The target is small ribosomal subunit protein uS9.

Target sequence: MPSKGPLQSVQVFGRKKTATAVAHCKRGNGLIKVNGRPLEMIEPRTLQYKLLEPVLLLGKERFAGVDIRVRVKGGGHVAQIYAIRQSISKALVAYYQKYVDEASKKEIKDILIQYDRTLLVADPRRCESKKFGGPGARARYQKSYR

Starting minibinder sequence: GVEEFRRLMEINKEFVLEAIGDELEDYPGWSIEEIVQMYSNLFREIKDDIAGDEAEDEEELEEMAEIYEVILADFRAEAIEQIREYRSQ

Folding the sequences together gives this model.
Amino acid sequence: MPSKGPLQSVQVFGRKKTATAVAHCKRGNGLIKVNGRPLEMIEPRTLQYKLLEPVLLLGKERFAGVDIRVRVKGGGHVAQIYAIRQSISKALVAYYQKYVDEASKKEIKDILIQYDRTLLVADPRRCESKKFGGPGARARYQKSYR
Amino acid sequence: GVEEFRRLMEINKEFVLEAIGDELEDYPGWSIEEIVQMYSNLFREIKDDIAGDEAEDEEELEEMAEIYEVILADFRAEAIEQIREYRSQ
Repeated sequence: MPSKGPLQSVQVFGRKKTATAVAHCKRGNGLIKVNGRPLEMIEPRTLQYKLLEPVLLLGKERFAGVDIRVRVKGGGHVAQIYAIRQSISKALVAYYQKYVDEASKKEIKDILIQYDRTLLVADPRRCESKKFGGPGARARYQKSYR
Repeated sequence: GVEEFRRLMEINKEFVLEAIGDELEDYPGWSIEEIVQMYSNLFREIKDDIAGDEAEDEEELEEMAEIYEVILADFRAEAIEQIREYRSQ
């Protein structure tokens, strides 16, 4: 029997400033850990509720079928908190899109965005200021002119 | 700018390589190439995000793409060796 049957998993990232969080979300039993620690143990405690927002908004039931393991590095404590919460939110949305259904994914996405767009979308300045997928070099020749 | 892109990509290369090491137990039946491709896709998504933040114009974006190809080659080589070492234990 092949031991490499399809693992139901997704890998996503969250970023805030120079902090990067990478989340590995797989089929599981509702575990969420950051750098090996439960969410409730992450410092500073004054921002603990920010980390818990995705779970509180969506309910434990939606997380019950997955295990999410997050690694975070870079930046300061606040930036890391935001990167982690973004990575968890994106992980669940991606998992539902790939392995559940589009309607459930849309419901989860709408709940998160309606509460706080930064759960799924990077800092608006970073996200909205970079549109280079368009016409290309011709559109920018005037910039180099001065 | 391009130098910030390079710096951030090097930092994130090491970070994603560390993440691979933590998760290899989940993929015992996967080929090395399958695992490397999966994390290369993640690394490319991170590259696109950083390039979008750092590029000032299309010339910089093209330069970043060239830099990325070199860093990606290093990433893939290191990932392959890391997985081989894990599986030889």

All structures and binding effects here are computed predictions, not experimental measurements.

The first design makes two swaps, F15E and G52F. Against the starting binder, the predicted advantage goes to the start by a wide margin. In the binder's first helix, F15 rests against target T20, V22, R71, V72 and K73, while G52, in the second helix, only grazes target K130. The variant cannot be placed reliably on the target. Burying a charge where a hydrophobic ring sat could be costly, as could crowding a glycine's space with a ring, but the two effects cannot be separated.

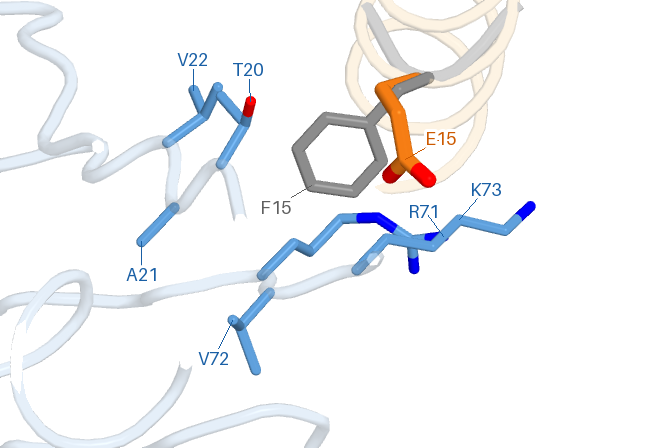
F15E laid onto the earlier design's pose, with the old side chain gray, the new one orange, and target T20, V22, R71, V72 and K73 among the residues in blue. In every panel, a dashed line is a polar contact in that particular model; only those that persist from model to model count as bonds in the text.

The D26W variant is expected to lose affinity for the target. Binder D26, late in the first helix, touches target L7 and H24 and forms salt bridges with target K26 and R69. Tryptophan lies against the last three of these but has no charge to pair with them. That loss probably outweighs both its larger surface and a new hydrogen bond from binder Y39 to target Q11.

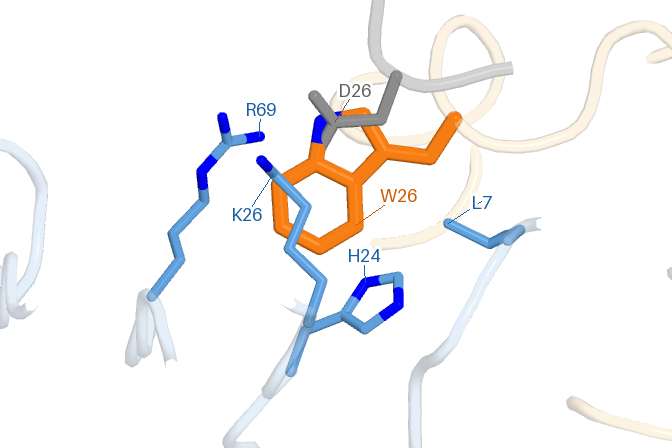
D26W beside target L7, H24, K26 and R69.

I20L seems to leave predicted affinity about where it was. Neither side chain at this first-helix position keeps contact with the target, and the two are alike in size and hydrophobicity. Binder Y27 loses its hydrogen bond to target S9 with no evident penalty. The start remains the best design so far.

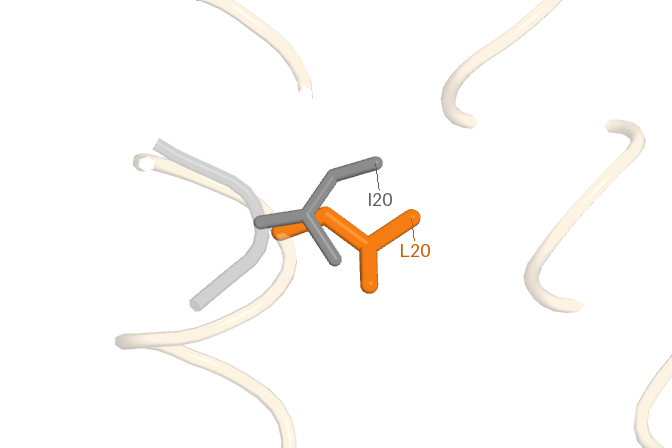
I20L, with no target residue near enough to draw.

For the E18W variant, the modelled interface binds far worse. Binder E18, in the first helix, forms salt bridges with target R71 and K73, whereas tryptophan merely leans on R71. A backbone hydrogen bond between binder D53 and target K130 also disappears. The likely lesson is that a large ring is a poor substitute for an acid facing this basic pair.

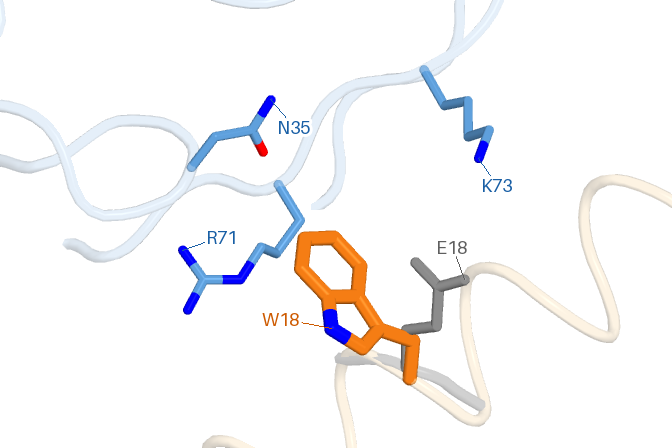
E18W with target N35, R71 and K73.

Comparing W30V with the best design so far, predicted binding strongly favors the existing design. Binder W30 sits in the loop after the first helix and touches target K4. With valine there, no dependable bound arrangement emerges. A short, branched side chain might change how the loop sits, but the contact with K4 hardly explains so large a drop.

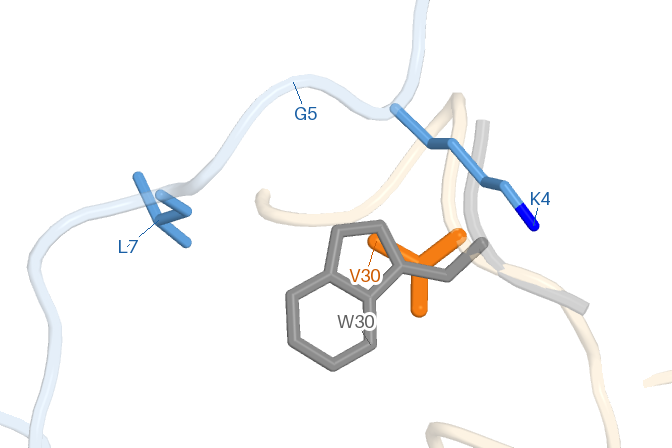
W30V laid onto the earlier design's pose, near target K4, G5 and L7.

The variant with D26P and E34L is predicted to lose affinity. Proline gives up the salt bridges to target K26 and R69 and only brushes K26. The binder shifts, and its Y27 gains contact with target K26 while losing hydrogen bonds to target S9 and Q11. Binder position 34, in the second helix, has no lasting target contact before or after. Suspicion falls on proline, though this pair alone cannot establish that.

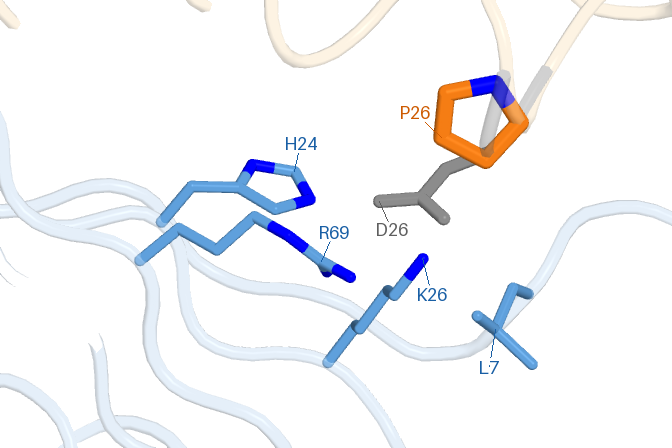
D26P among target L7, H24, K26 and R69.

Together, L42M and L61E seem to diminish computed affinity sharply. From the second helix, binder L42 nestles against target Q11, V12, F13 and V22. Methionine keeps all but F13, and the backbone hydrogen bond between binder D53 and target K130 is lost. Position 61, in the binder's third helix, makes no regular contact either way, but replacing leucine with a charge could destabilize the fold. Either swap may be responsible.

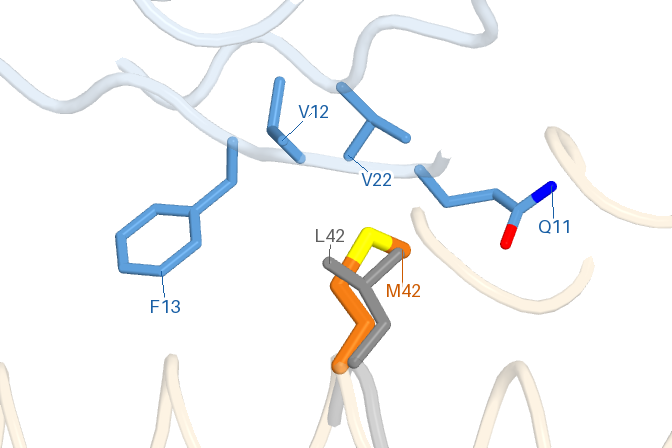
L42M against target Q11, V12, F13 and V22.

For the N12Q variant, the interface is predicted to bind worse. Binder N12, in the first helix, hydrogen-bonds to target T20. The longer glutamine keeps that bond and adds packing against T20, while binder W30 picks up target P6. These contacts do not explain the decline, a reminder that touching more of the target need not improve a design.

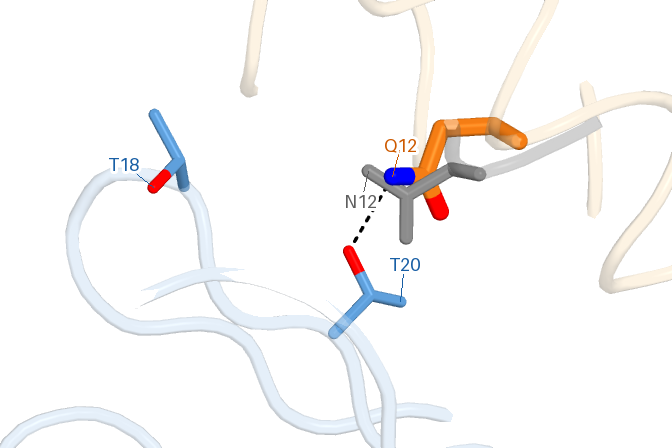
N12Q next to target T18 and T20.

With D26P alone set against the best design so far, the predicted advantage stays with the start. Proline skims target L7, H24 and K26, the salt bridges vanish, and the binder again shifts. Proline lacks both a charge and the backbone amide hydrogen that helices use, so it may disturb charge pairing and local shape together. It is unfavorable even without E34L.

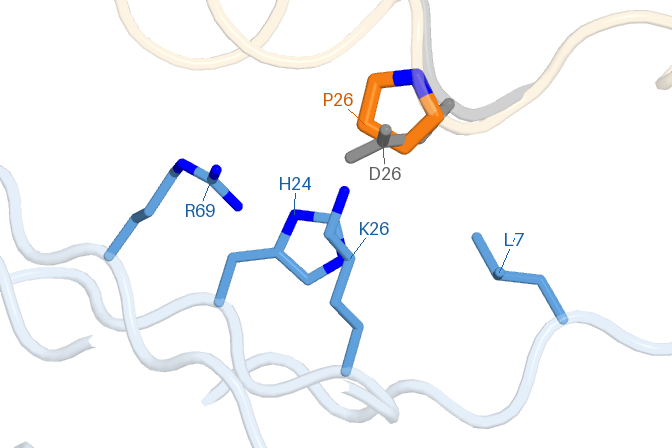
D26P as a single swap, with target L7, H24, K26 and R69.

The A55S variant is expected to lose a great deal of affinity. Binder A55, in the loop after the second helix, makes a backbone hydrogen bond with target K130, and the serine variant has no trustworthy placement on the target. Serine offers the same backbone groups, so the contact leaves the result unexplained. A change in the loop's preferred shape is one possibility.

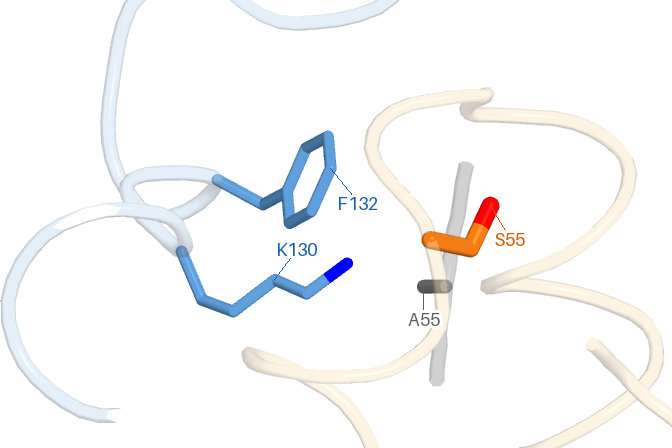
A55S laid onto the earlier design's pose, near target K130 and F132.

E23F seems to enhance predicted affinity. In the first helix, binder E23 touches target H24 without forming a salt bridge. Phenylalanine keeps that contact and also reaches target R69, although binder Y27 loses its hydrogen bond to target S9. An aromatic ring can lie against histidine and the flat end of arginine, which plausibly suits this spot better than an unpaired acid. This becomes the best design so far, and E23F is carried forward.

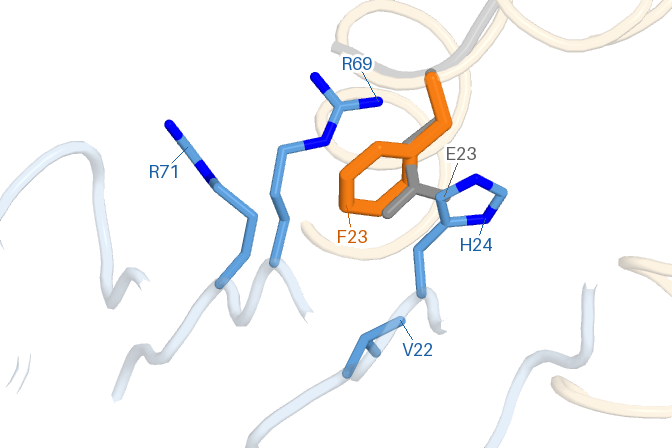
E23F with target V22, H24, R69 and R71.

With D49F added, the modelled interface binds far worse. Binder D49, in the second helix, lies against target F13 and forms a salt bridge with target R15. How the variant would sit on the target is uncertain. Unlike the swap at position 23, this one removes an acid that has a charged partner, which may be why a ring fares so differently.

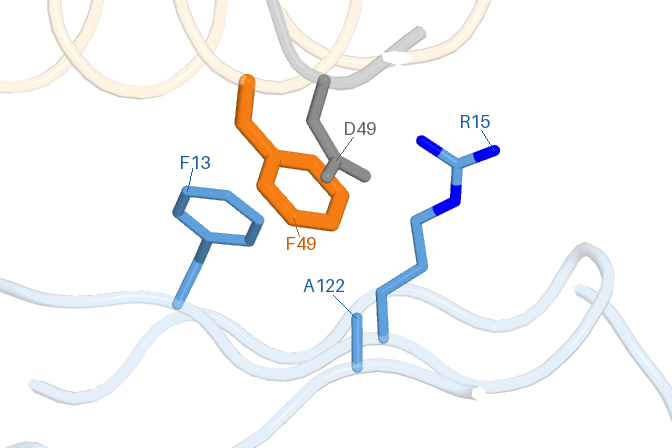
D49F laid onto the earlier design's pose, by target F13, R15 and A122.

Between the L42A and D53E variant and the best design so far, predicted binding heavily favors the latter. Alanine gives up leucine's broad contact with the target strands, leaving only a light touch on F13. Further along the second helix, binder D53 pairs with target R15 and R126, while the longer glutamate pairs only with R15. Lost packing and the lost salt bridge could each contribute.

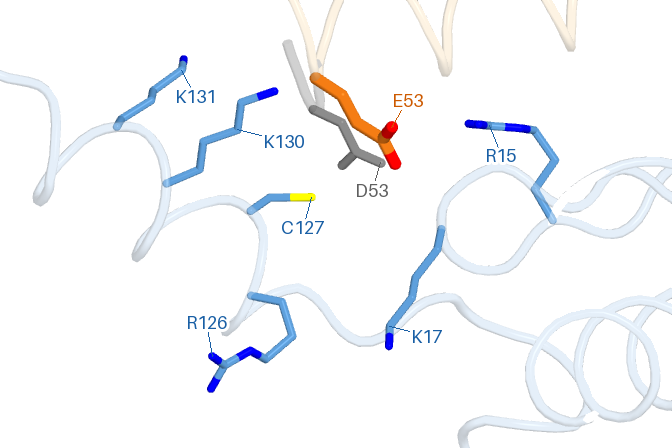
D53E with nearby target residues, including R15, R126 and K130.

The variant with F15V and D26N is predicted to keep roughly the affinity of the best design so far. Valine retains target V22, R71, V72 and K73 but misses T20. Neutral asparagine touches only target K26, giving up the salt bridges and a hydrogen bond to target H24. The binder shifts, bringing its I11 and E14 against target K73 and its N12 against T20, while its F23, Y27 and L42 lose contacts. Gains may offset losses, and neither swap is kept.

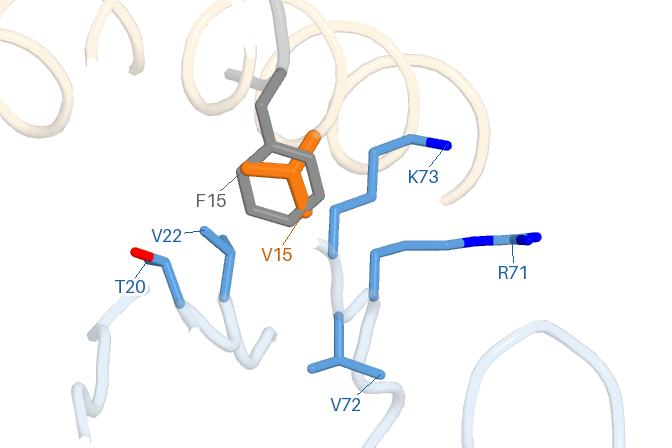
F15V among target T20, V22, R71, V72 and K73.

E56I seems to diminish predicted affinity greatly. Binder E56, a loop residue, only brushes target F132 and A137, and isoleucine holds no contact. Yet the binder moves, its N12 losing the hydrogen bond to target T20, and its Y39 and L42 leaving target Q11 and F13, respectively. Binder E4 gains a salt bridge to target R15 and binder I11 meets T20, apparently without compensating. A hydrophobic side chain may unsettle this loop, though the local contacts do not show how.

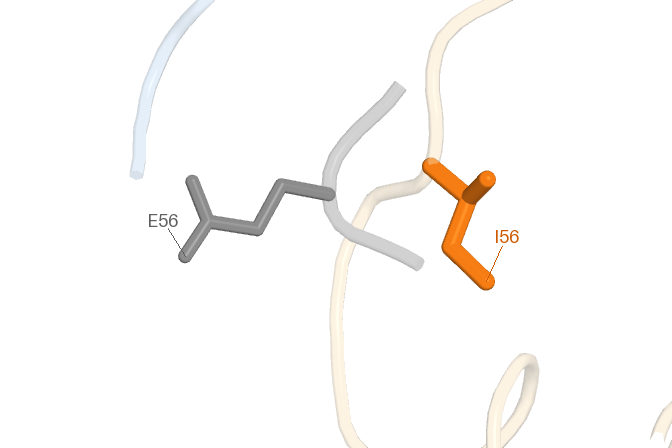
E56I, with the old binder laid onto the new pose and no target residue near enough to draw.

For the variant with F15L and D57S, the interface is predicted to bind better. Leucine reaches the same target residues as phenylalanine, including T20. Binder I11, N12 and E18 gain packing against target K73, T20 and R71, respectively, while binder F23, Y27 and M38 lose contacts. In the loop, serine gives up the salt bridge from binder D57 to target R140. The smaller leucine may let the first helix settle more snugly, but neither swap is tested alone. Both join E23F in the best design so far.

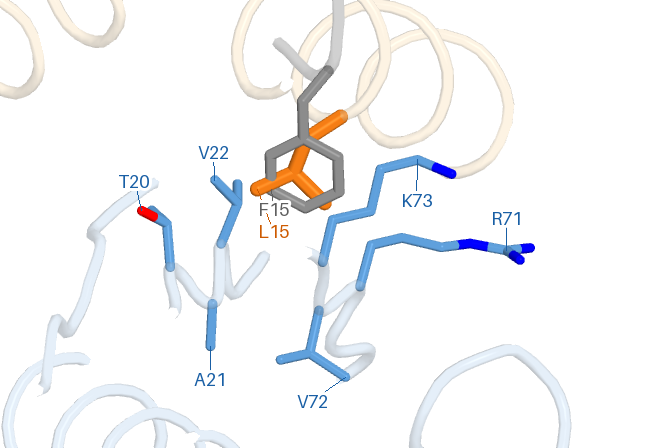
F15L with target T20, A21, V22, R71, V72 and K73.

D26F with W30K, against the best design so far, is roughly a tie in predicted binding. Phenylalanine lies against target K26 and R69, giving up aspartate's salt bridge to R69 and its contact with H24. Lysine loses the contact that binder W30 now makes with target L7. Binder Y27 regains its hydrogen bond to target H24, while binder E18, D22 and F23 lose some packing. Neither D26 nor W30 appears indispensable in this setting, but the swaps are not kept.

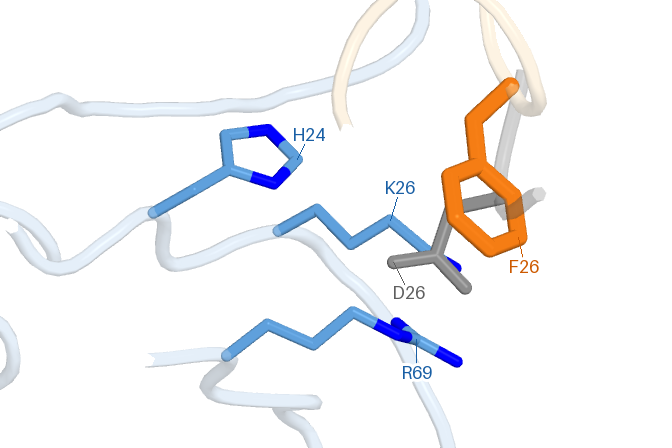
D26F beside target H24, K26 and R69.

The best design overall carries E23F, F15L and D57S. It is predicted to bind far better than the start, and its interface is modelled with confidence.

Final sequence: GVEEFRRLMEINKELVLEAIGDFLEDYPGWSIEEIVQMYSNLFREIKDDIAGDEAESEEELEEMAEIYEVILADFRAEAIEQIREYRSQ

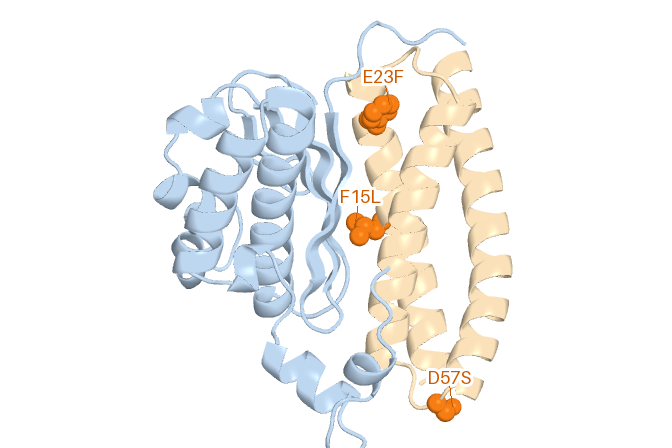
The whole final complex, with the target pale blue, the binder pale orange, and side chains that differ from the start as orange spheres.

The predictions favor a binder that lays two helices across the target's strands, with hydrophobic side chains flanked by acids. Binder position 15 suits a hydrophobic residue facing target T20, V22 and R71 through K73, with leucine in the best design. Position 23 prefers phenylalanine to glutamate beside target H24. In the second helix, leucine at 42 spans target Q11, V12, F13 and V22, and both designs replacing it fare far worse, although each carries another swap. At binder position 12, asparagine is favored over glutamine as the partner for target T20.

The predictions also favor keeping binder E18 near target R71 and K73, D49 near target R15, and probably D53 between target R15 and R126. Aspartate is a sound choice at binder position 26, though asparagine and phenylalanine are tolerated in combination with other swaps. The changes to avoid are large rings in place of the acids at 18 and 49, proline or tryptophan at 26, and probably a charge at 15. The binder's loops deserve care too, since W30V, A55S and E56I each bring a large predicted loss at positions that touch little of the target.